# Shaping an antibody interface on a Rho termination factor N-terminal domain

A tyrosine sits on a loop among the helices of this target, offering both a ring for nonpolar contact and a hydroxyl for hydrogen bonding. It belongs to a Rho termination factor N-terminal domain-containing protein from Zunongwangia, and the binder is an antibody Fv. All structures here come from models, and the binding effects are predicted from those interfaces rather than measured.

Target sequence: MKKNKKIQDEEQYAILKSNGMSDEKACVIARNKEEIQQNAYHNYSYKELIVICREKGISVVDKIKKGDLIDLIIKHEA

Starting antibody: VH: QVQLQQPGADLVRPGVSVKLSCKASGYLFTFSIMNWVKQRPGQGLEWIGMIIPLDDETRLSQKFKDKATLTVDKSSSTAYMQLSSPTSEDSAVYYCARLDFINTKGGYWGQGTLVTVSA VL: DIVLTQSPASLTVSLGQRATISCRASKSLVDRGVQLLEWYQQKPGQPPKLLIYRASRLESGIPARFSGSGSRTDFTLTINPVEADDVATYYCQQVYSLPHTFGGGTKLEIK

Predicted starting complex, target first:
Amino acid sequence: MKKNKKIQDEEQYAILKSNGMSDEKACVIARNKEEIQQNAYHNYSYKELIVICREKGISVVDKIKKGDLIDLIIKHEA
Amino acid sequence: QVQLQQPGADLVRPGVSVKLSCKASGYLFTFSIMNWVKQRPGQGLEWIGMIIPLDDETRLSQKFKDKATLTVDKSSSTAYMQLSSPTSEDSAVYYCARLDFINTKGGYWGQGTLVTVSA
Amino acid sequence: DIVLTQSPASLTVSLGQRATISCRASKSLVDRGVQLLEWYQQKPGQPPKLLIYRASRLESGIPARFSGSGSRTDFTLTINPVEADDVATYYCQQVYSLPHTFGGGTKLEIK
């Protein structure tokens, strides 16, 4: 039933287009921002994600799962 | 951490094409835009062009369309810029700089490669 | 191509004073409510370092004494108070349209 996605981040869309990205590609990225963020961070190793958290000043508890670590990073970026 | 590694210097003979490298680490290479910027000694900054590693989409400034060729090697997360037919006007520092799809802000630059075209 | 005119070309201030650097664009840099201008600091032998993006947003790790303001065609970088570490050349860059042009730079010195 839910088929129409709206641009979730107009600022992201504007910037991607201003960098020369095609309108179609920029739309796909901007309509799926959170999914794109999840996919991008999922390709890092756990160790790399810990380094990213440290650099961003995100406090990490012991034995946190990779998926929850990614959620923290994405939440911090919102 | 995000790093863009460039060789510090390259000595080039006139007319002999040179291929500059920019090796990326610490982020997903394909979900970003790689820019190239020229800076002649003691002068300002000049945008050369960009490439999107995901699908090789490339844009060049009109000034550089016959001078520069941008490519990527996704398997090694490395971006390349080839300078054709170098002259003394091509002697400069060349930076790579990336913009990721997520944060859409600049600020990640390589240290630059000083290209010297010998007379 | 969009022309960015920076003024002054060079600026000398005392430690603890305010430095103000202007960037004027030949065309409005607004798209969907966003001011597509960035400010960079560059020291000799180093790449440019991002200070401000979207005209007024402070980059992570940059001291709060740096600020950006302005809209459409007129933009300002303010450094207050100026510290010794701020000796550098400052560039504005528009990211509104290709080619992403830079201003001519402003050299900041401490007397």

Numbering runs sequentially along each chain. Antibody residues are labelled heavy or light, and all others are the target's. Each round is compared with the parent sequence, the best design up to that point.

## Heavy CDR-H1 and CDR-H3

Round 1 combines heavy G26L + I102Y, in CDR-H1 and CDR-H3. The starting antibody has no reliable modelled placement, so neither old residue has known contacts. The pair scores about level with the parent sequence and is set aside. Heavy Leu26 rests against Glu48 and Val51, and heavy Tyr102 against Lys33, Ile36 and Gln37, so plausible contacts alone do not guarantee a predicted gain.

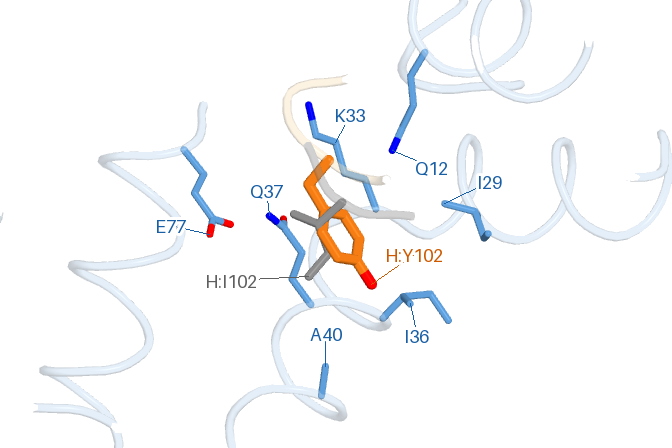
Heavy I102Y near Lys33, Ile36 and Gln37, with the old side chain gray, the new one orange and target residues blue. In every panel, a dashed line is a polar contact in that particular model; only those that persist from model to model count as bonds in the text.

Round 2 tries heavy G26F alone, again replacing the glycine whose contacts are unknown. The modelled interaction gets stronger, and this becomes the parent sequence. Heavy Phe26 makes no consistent target contact, so direct packing does not explain the result. Replacing a flexible glycine may instead help shape the loop.

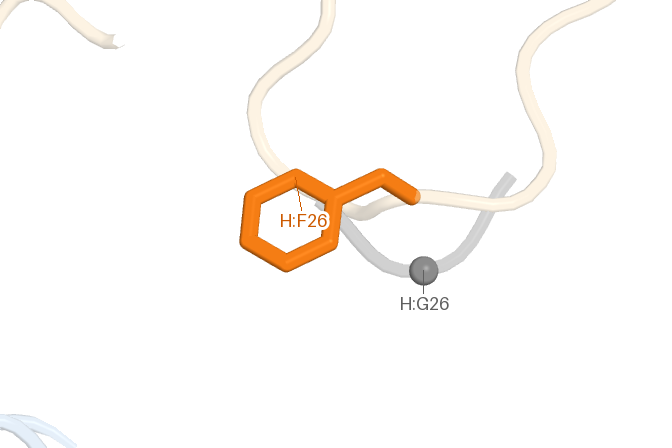
Heavy G26F, with the old binder laid onto the new pose and no target residue near enough to draw.

Round 3 makes heavy F31L in CDR-H1, where the phenylalanine lies against Ile36 and Ala40. Predicted binding is essentially unchanged, and the parent sequence stays. Leucine reaches the same residues, suggesting that this nonpolar patch does not require a ring. Elsewhere, heavy Leu28 loses a backbone hydrogen bond to Tyr44, and light Arg32 approaches the like-charged Lys17.

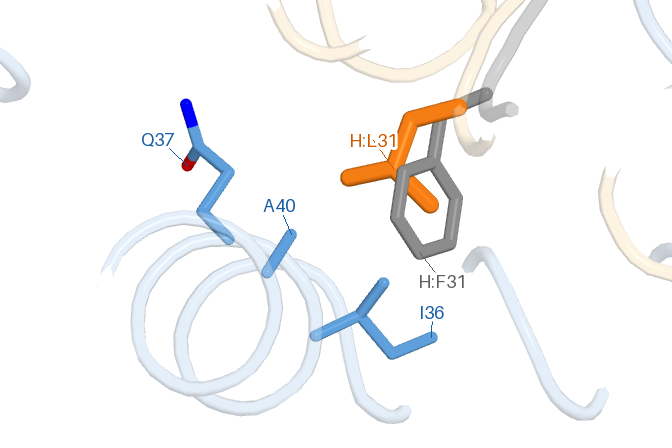
Heavy F31L beside Ile36, Gln37 and Ala40.

## Around Ser18 to Met21

Round 4 introduces light S97E at a CDR-L3 serine that only grazes Ser18. It scores about the same and is not kept. The glutamate also just brushes Ser18, with no salt bridge to reward its charge. In CDR-H1, heavy Phe26 and heavy Tyr27 gain packing while heavy Leu28 loses contacts, perhaps reflecting variation in the modelled pose.

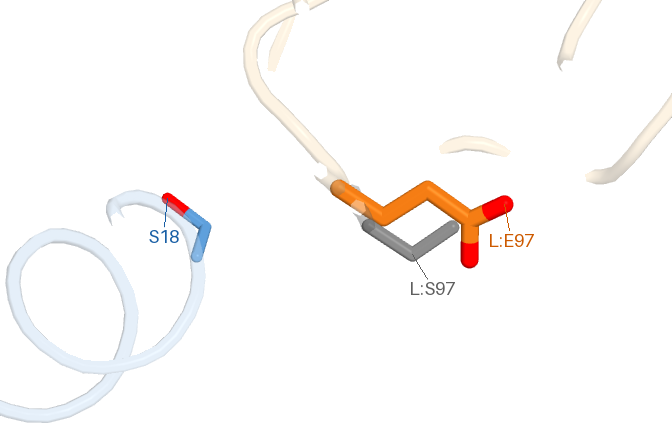
Light S97E next to Ser18.

Round 5 pairs heavy F31V + light L98G. The phenylalanine covers Ile36 and Ala40, while the CDR-L3 leucine leans on Asn19. Together the mutations are predicted to weaken binding, and both are dropped. The antibody no longer has a dependable placement. Removing nonpolar bulk at two sites is a likely cause, but this round cannot separate their effects.

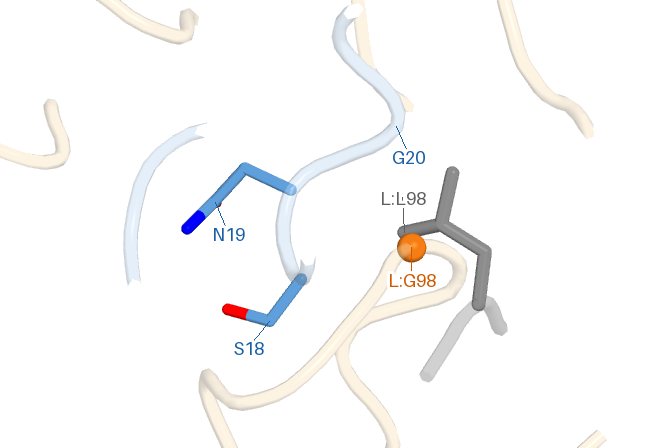
Light L98G near Ser18, Asn19 and Gly20, with the variant laid onto the earlier design's pose.

Round 6 changes that same leucine beside Asn19 through light L98F. There is no clear predicted gain or loss, so leucine stays. The ring contacts both Asn19 and Gly20, and heavy Ile102 gains a backbone hydrogen bond to Gln12. However, heavy Arg59 loses its hydrogen bond to the Gly20 backbone, which may offset those additions.

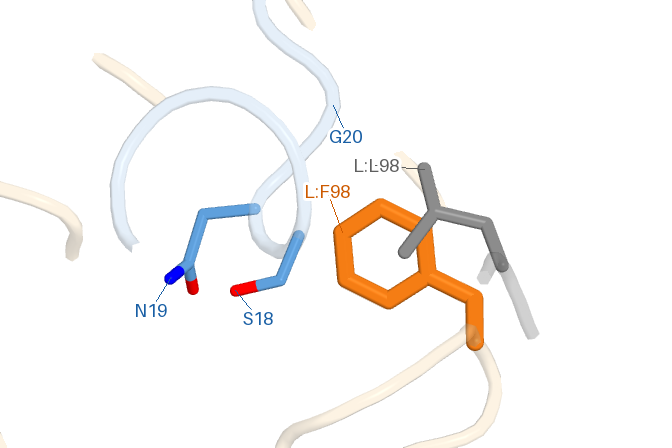
Light L98F alongside Ser18, Asn19 and Gly20.

Round 7 tests heavy I52V, shortening a CDR-H2 isoleucine that sits against Met21. The variant scores below the parent sequence and is discarded. Valine still touches Met21, so no lost partner accounts for the result. With one less carbon, it may fit the methionine less snugly.

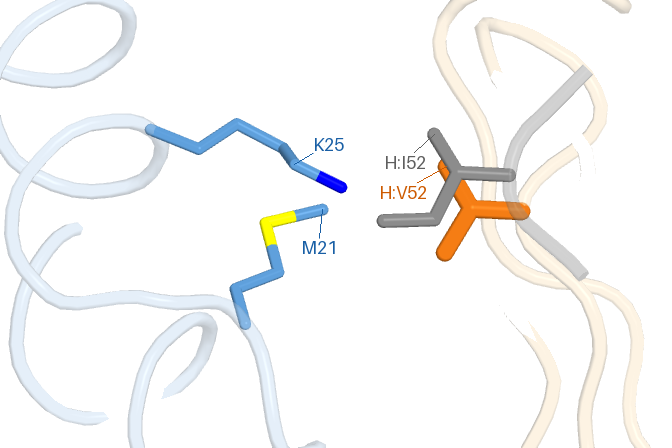
Heavy I52V with Met21 and Lys25.

Round 8 removes a hydroxyl with light Y96F, at a CDR-L3 tyrosine that skims Ser18. The modelled interaction holds steady, and the mutation is not adopted. Phenylalanine makes the same marginal contact, suggesting that the hydroxyl adds little. Heavy Tyr27 also loses its packing against Tyr44 in this model.

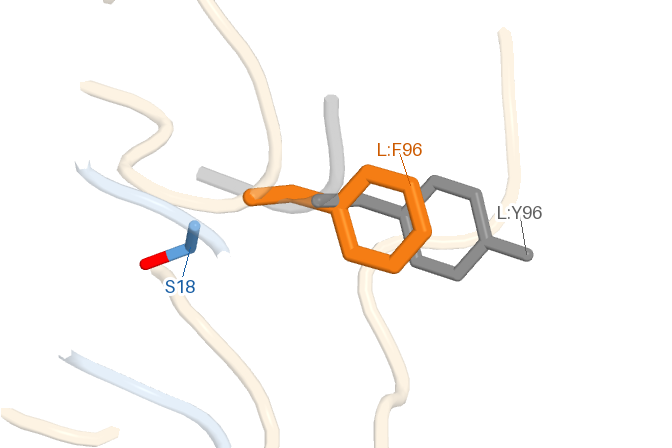
Light Y96F next to Ser18.

## The helical surface around Ile36 and Tyr44

Round 9 brings heavy Y27W to CDR-H1, where the tyrosine contacts the target's Tyr44 and Ile52 and hydrogen-bonds to Glu55. The result is a predicted gain, and the mutation is carried forward. Tryptophan retains those interactions, extends its packing to Val51 and Glu55, and forms a backbone hydrogen bond to Tyr44 as heavy Leu28 loses its own. The indole probably suits this spot because it covers more surface while still donating a hydrogen bond. Heavy Ile102 and heavy Asn103 also gain hydrogen bonds, to Gln12 and Gln37 respectively.

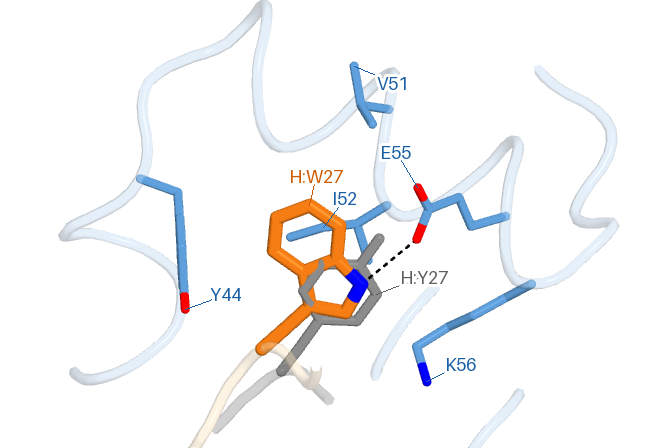
Heavy Y27W among the target's Tyr44, Val51, Ile52 and Glu55.

Round 10 makes heavy I102F, replacing an isoleucine that touches Gln37 and has a backbone hydrogen bond to Gln12. This is predicted to strengthen binding and joins the parent sequence. The Gln12 bond goes, but the ring lies along Lys33, Ile36 and Gln37, probably using the carbon-rich parts of their side chains. Heavy Leu28 takes back the Tyr44 bond from heavy Trp27, and heavy Asn103 loses its bond to Gln37. Tyrosine reached the same patch in round 1 without a gain, but with a different parent sequence and a second mutation, so the hydroxyl cannot be blamed.

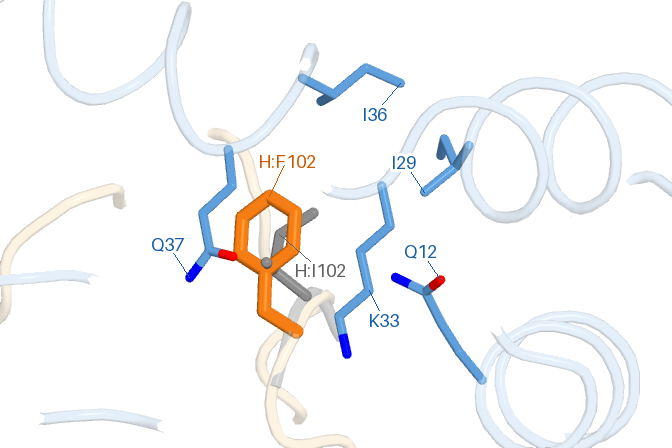
Heavy I102F near Gln12, Lys33, Ile36 and Gln37.

Round 11 takes heavy F31V on its own, at the phenylalanine over Ile36 and Ala40. The modelled interaction gets weaker, so phenylalanine remains. Valine misses Ile36 and scarcely reaches Ala40, while heavy Leu99 loses contact with Ile15 and Asn19. Since leucine was tolerated, valine seems too short.

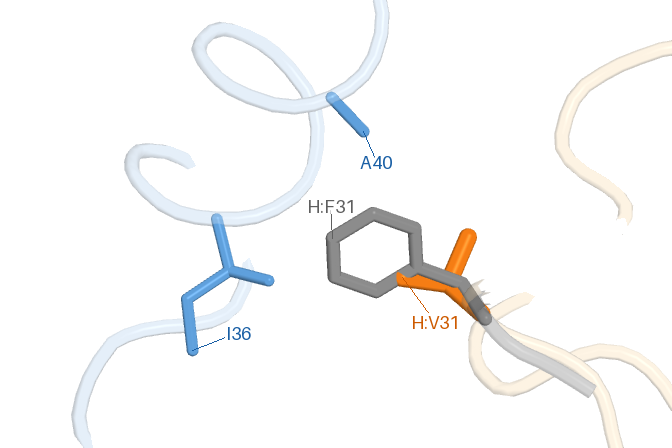
Heavy F31V facing Ile36 and Ala40.

Round 12 tries heavy L28Y. This CDR-H1 leucine nestles against Ala40, Tyr41 and Tyr44, with a backbone hydrogen bond to the last. A predicted loss follows, and the parent sequence stands. Tyrosine keeps the hydrogen bond, and heavy Trp27 gains one to Tyr44 too, but the leucine's packing disappears. The long, rigid ring probably cannot settle into the same space.

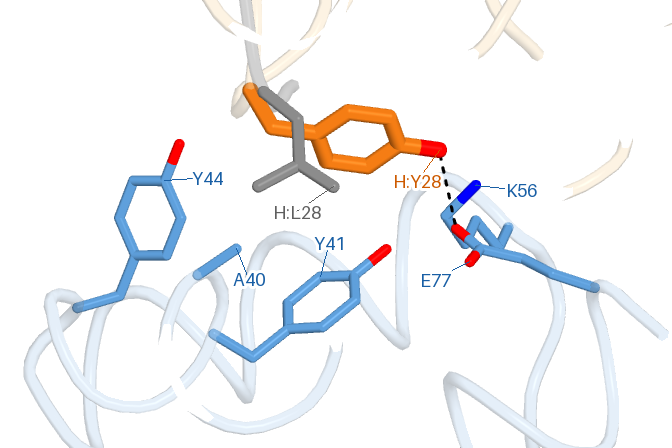
Heavy L28Y near Ala40, Tyr41 and Tyr44.

## The light chain along Glu10 to Ser18

Round 13 applies light Y96Q to the tyrosine at the edge of Ser18. It scores on a par with the parent sequence and is left behind. Glutamine touches Ser18 just as faintly, so the ring appears dispensable for predicted binding.

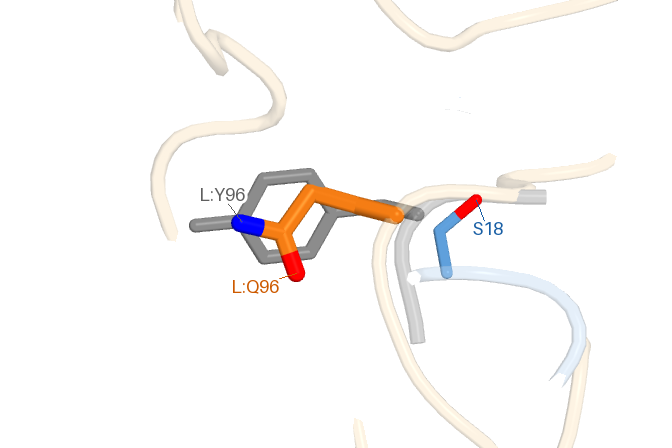
Light Y96Q next to Ser18.

Round 14 puts light Y96H at the same tyrosine, still in glancing contact with Ser18. Predicted binding hardly moves, and tyrosine is retained. Histidine gets no better hold on Ser18. With phenylalanine, glutamine and histidine all neutral, this position looks peripheral.

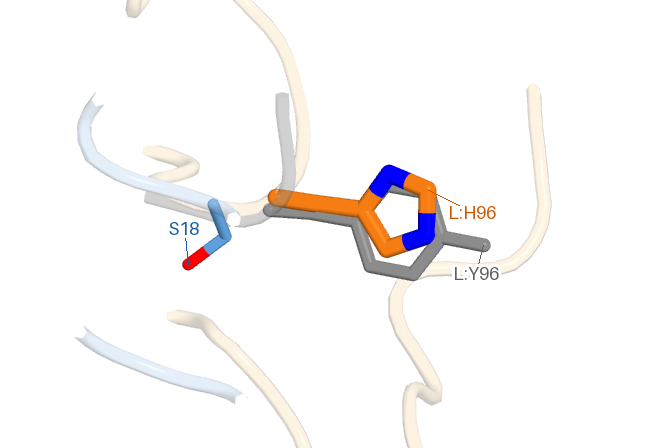
Light Y96H next to Ser18.

Round 15 tests light R32S in CDR-L1. The arginine lies along Glu10, Tyr13 and Ala14 and forms a salt bridge with Glu10. The modelled interaction is about as strong as before, and the parent sequence is unchanged. Serine loses the bridge and only brushes Glu10 and Ala14. The contacts do not explain this tolerance, though exposed salt bridges often add little because water competes for both charges.

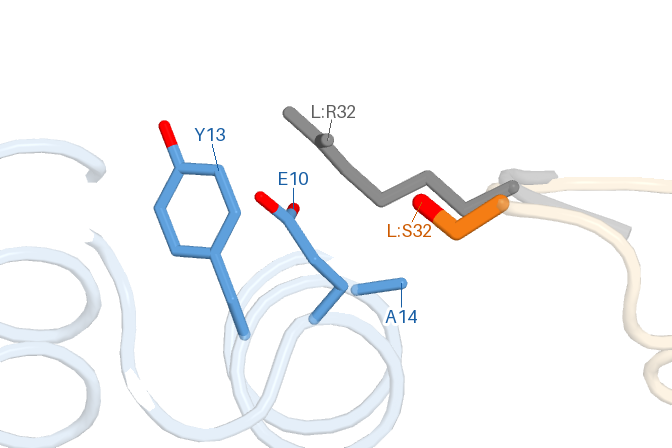
Light R32S with Glu10, Tyr13 and Ala14.

## The heavy loops facing Ile36 and Asn19

Round 16 makes heavy F31A, trimming the phenylalanine that meets Ile36 and Ala40 to a methyl group. It scores below the parent sequence and is rejected. Alanine has no lasting target contact, and heavy Leu99 loses Asn19. Reach seems to be what counts here, since phenylalanine and leucine span the gap while valine and alanine fall short.

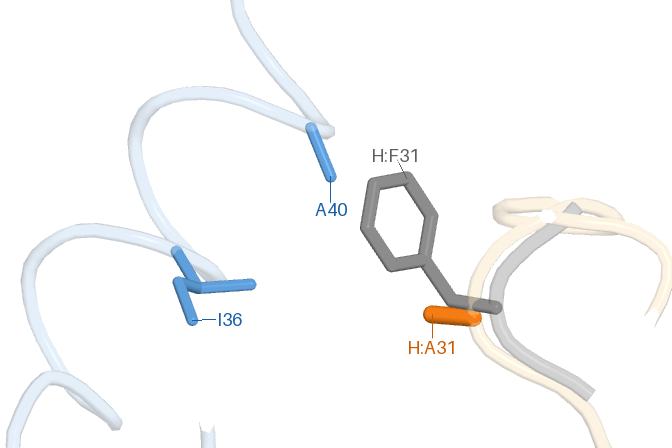
Heavy F31A facing Ile36 and Ala40.

Round 17 combines heavy T104P + G107W in CDR-H3. The threonine rests on Gln12 and Ile15, while the glycine has no regular target partner. The pair is predicted to strengthen binding, and both mutations are kept. Proline preserves the threonine's contacts and may stiffen the loop, while tryptophan adds a hydrogen bond to Asn19. Light Leu98 loses contact with Asn19, and light His100 loses its bond to the Ser18 backbone. Neither mutation is tested alone, so the credit belongs to the pair.

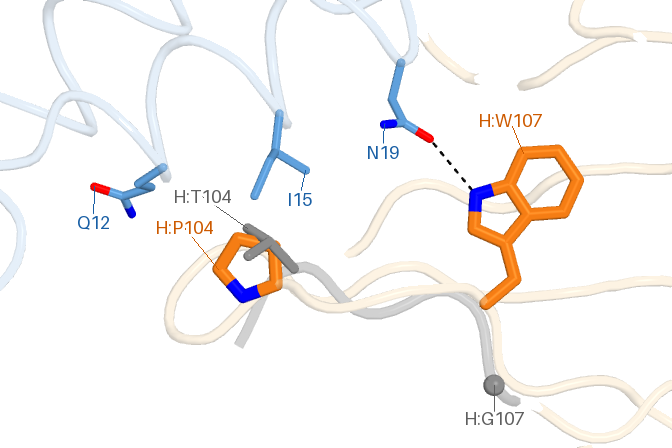
Heavy T104P + G107W near Gln12, Ile15 and Asn19.

## What this target wants from a binder

The best design carries heavy G26F + Y27W + I102F + T104P + G107W. It scores far above the starting antibody, and its interface is modelled with confidence.

Final antibody: VH: QVQLQQPGADLVRPGVSVKLSCKASFWLFTFSIMNWVKQRPGQGLEWIGMIIPLDDETRLSQKFKDKATLTVDKSSSTAYMQLSSPTSEDSAVYYCARLDFFNPKGWYWGQGTLVTVSA VL: DIVLTQSPASLTVSLGQRATISCRASKSLVDRGVQLLEWYQQKPGQPPKLLIYRASRLESGIPARFSGSGSRTDFTLTINPVEADDVATYYCQQVYSLPHTFGGGTKLEIK

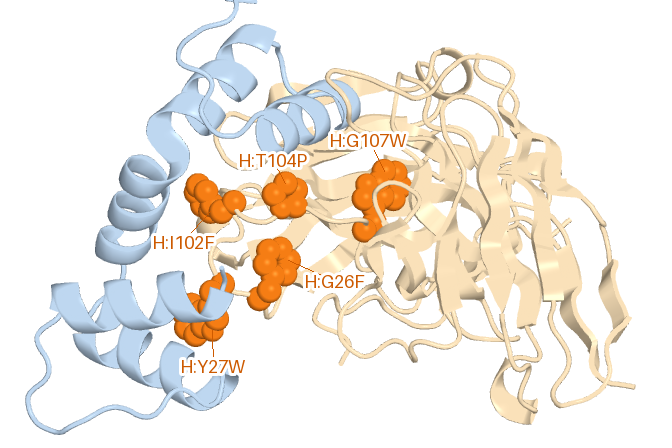
The whole final complex, with the target pale blue, the binder pale orange and side chains that differ from the start as orange spheres.

The predictions favor nonpolar side chains sized to each patch. Around Tyr44, they favor tryptophan at heavy 27, hydrogen-bonded to Glu55, beside a compact leucine at heavy 28. Phenylalanine at heavy 26 helps without a steady contact. The stretch from Lys33 to Ala40 suits phenylalanine at heavy 102 and phenylalanine or leucine at heavy 31, while Met21 prefers isoleucine to valine at heavy 52. Heavy Pro104 and heavy Trp107 are favored together, facing Ile15 and Asn19.

Charge pairs also appear in the model, although these positions are untested: heavy Asp55 and heavy Glu57 meet Lys25, and light Arg54 and light Arg57 meet Glu11. The mutations tried at light 32, 96 and 97, and phenylalanine at light 98, make little predicted difference. The predictions argue against shrinking heavy 31 to valine or alanine, shortening heavy 52, or placing tyrosine at heavy 28.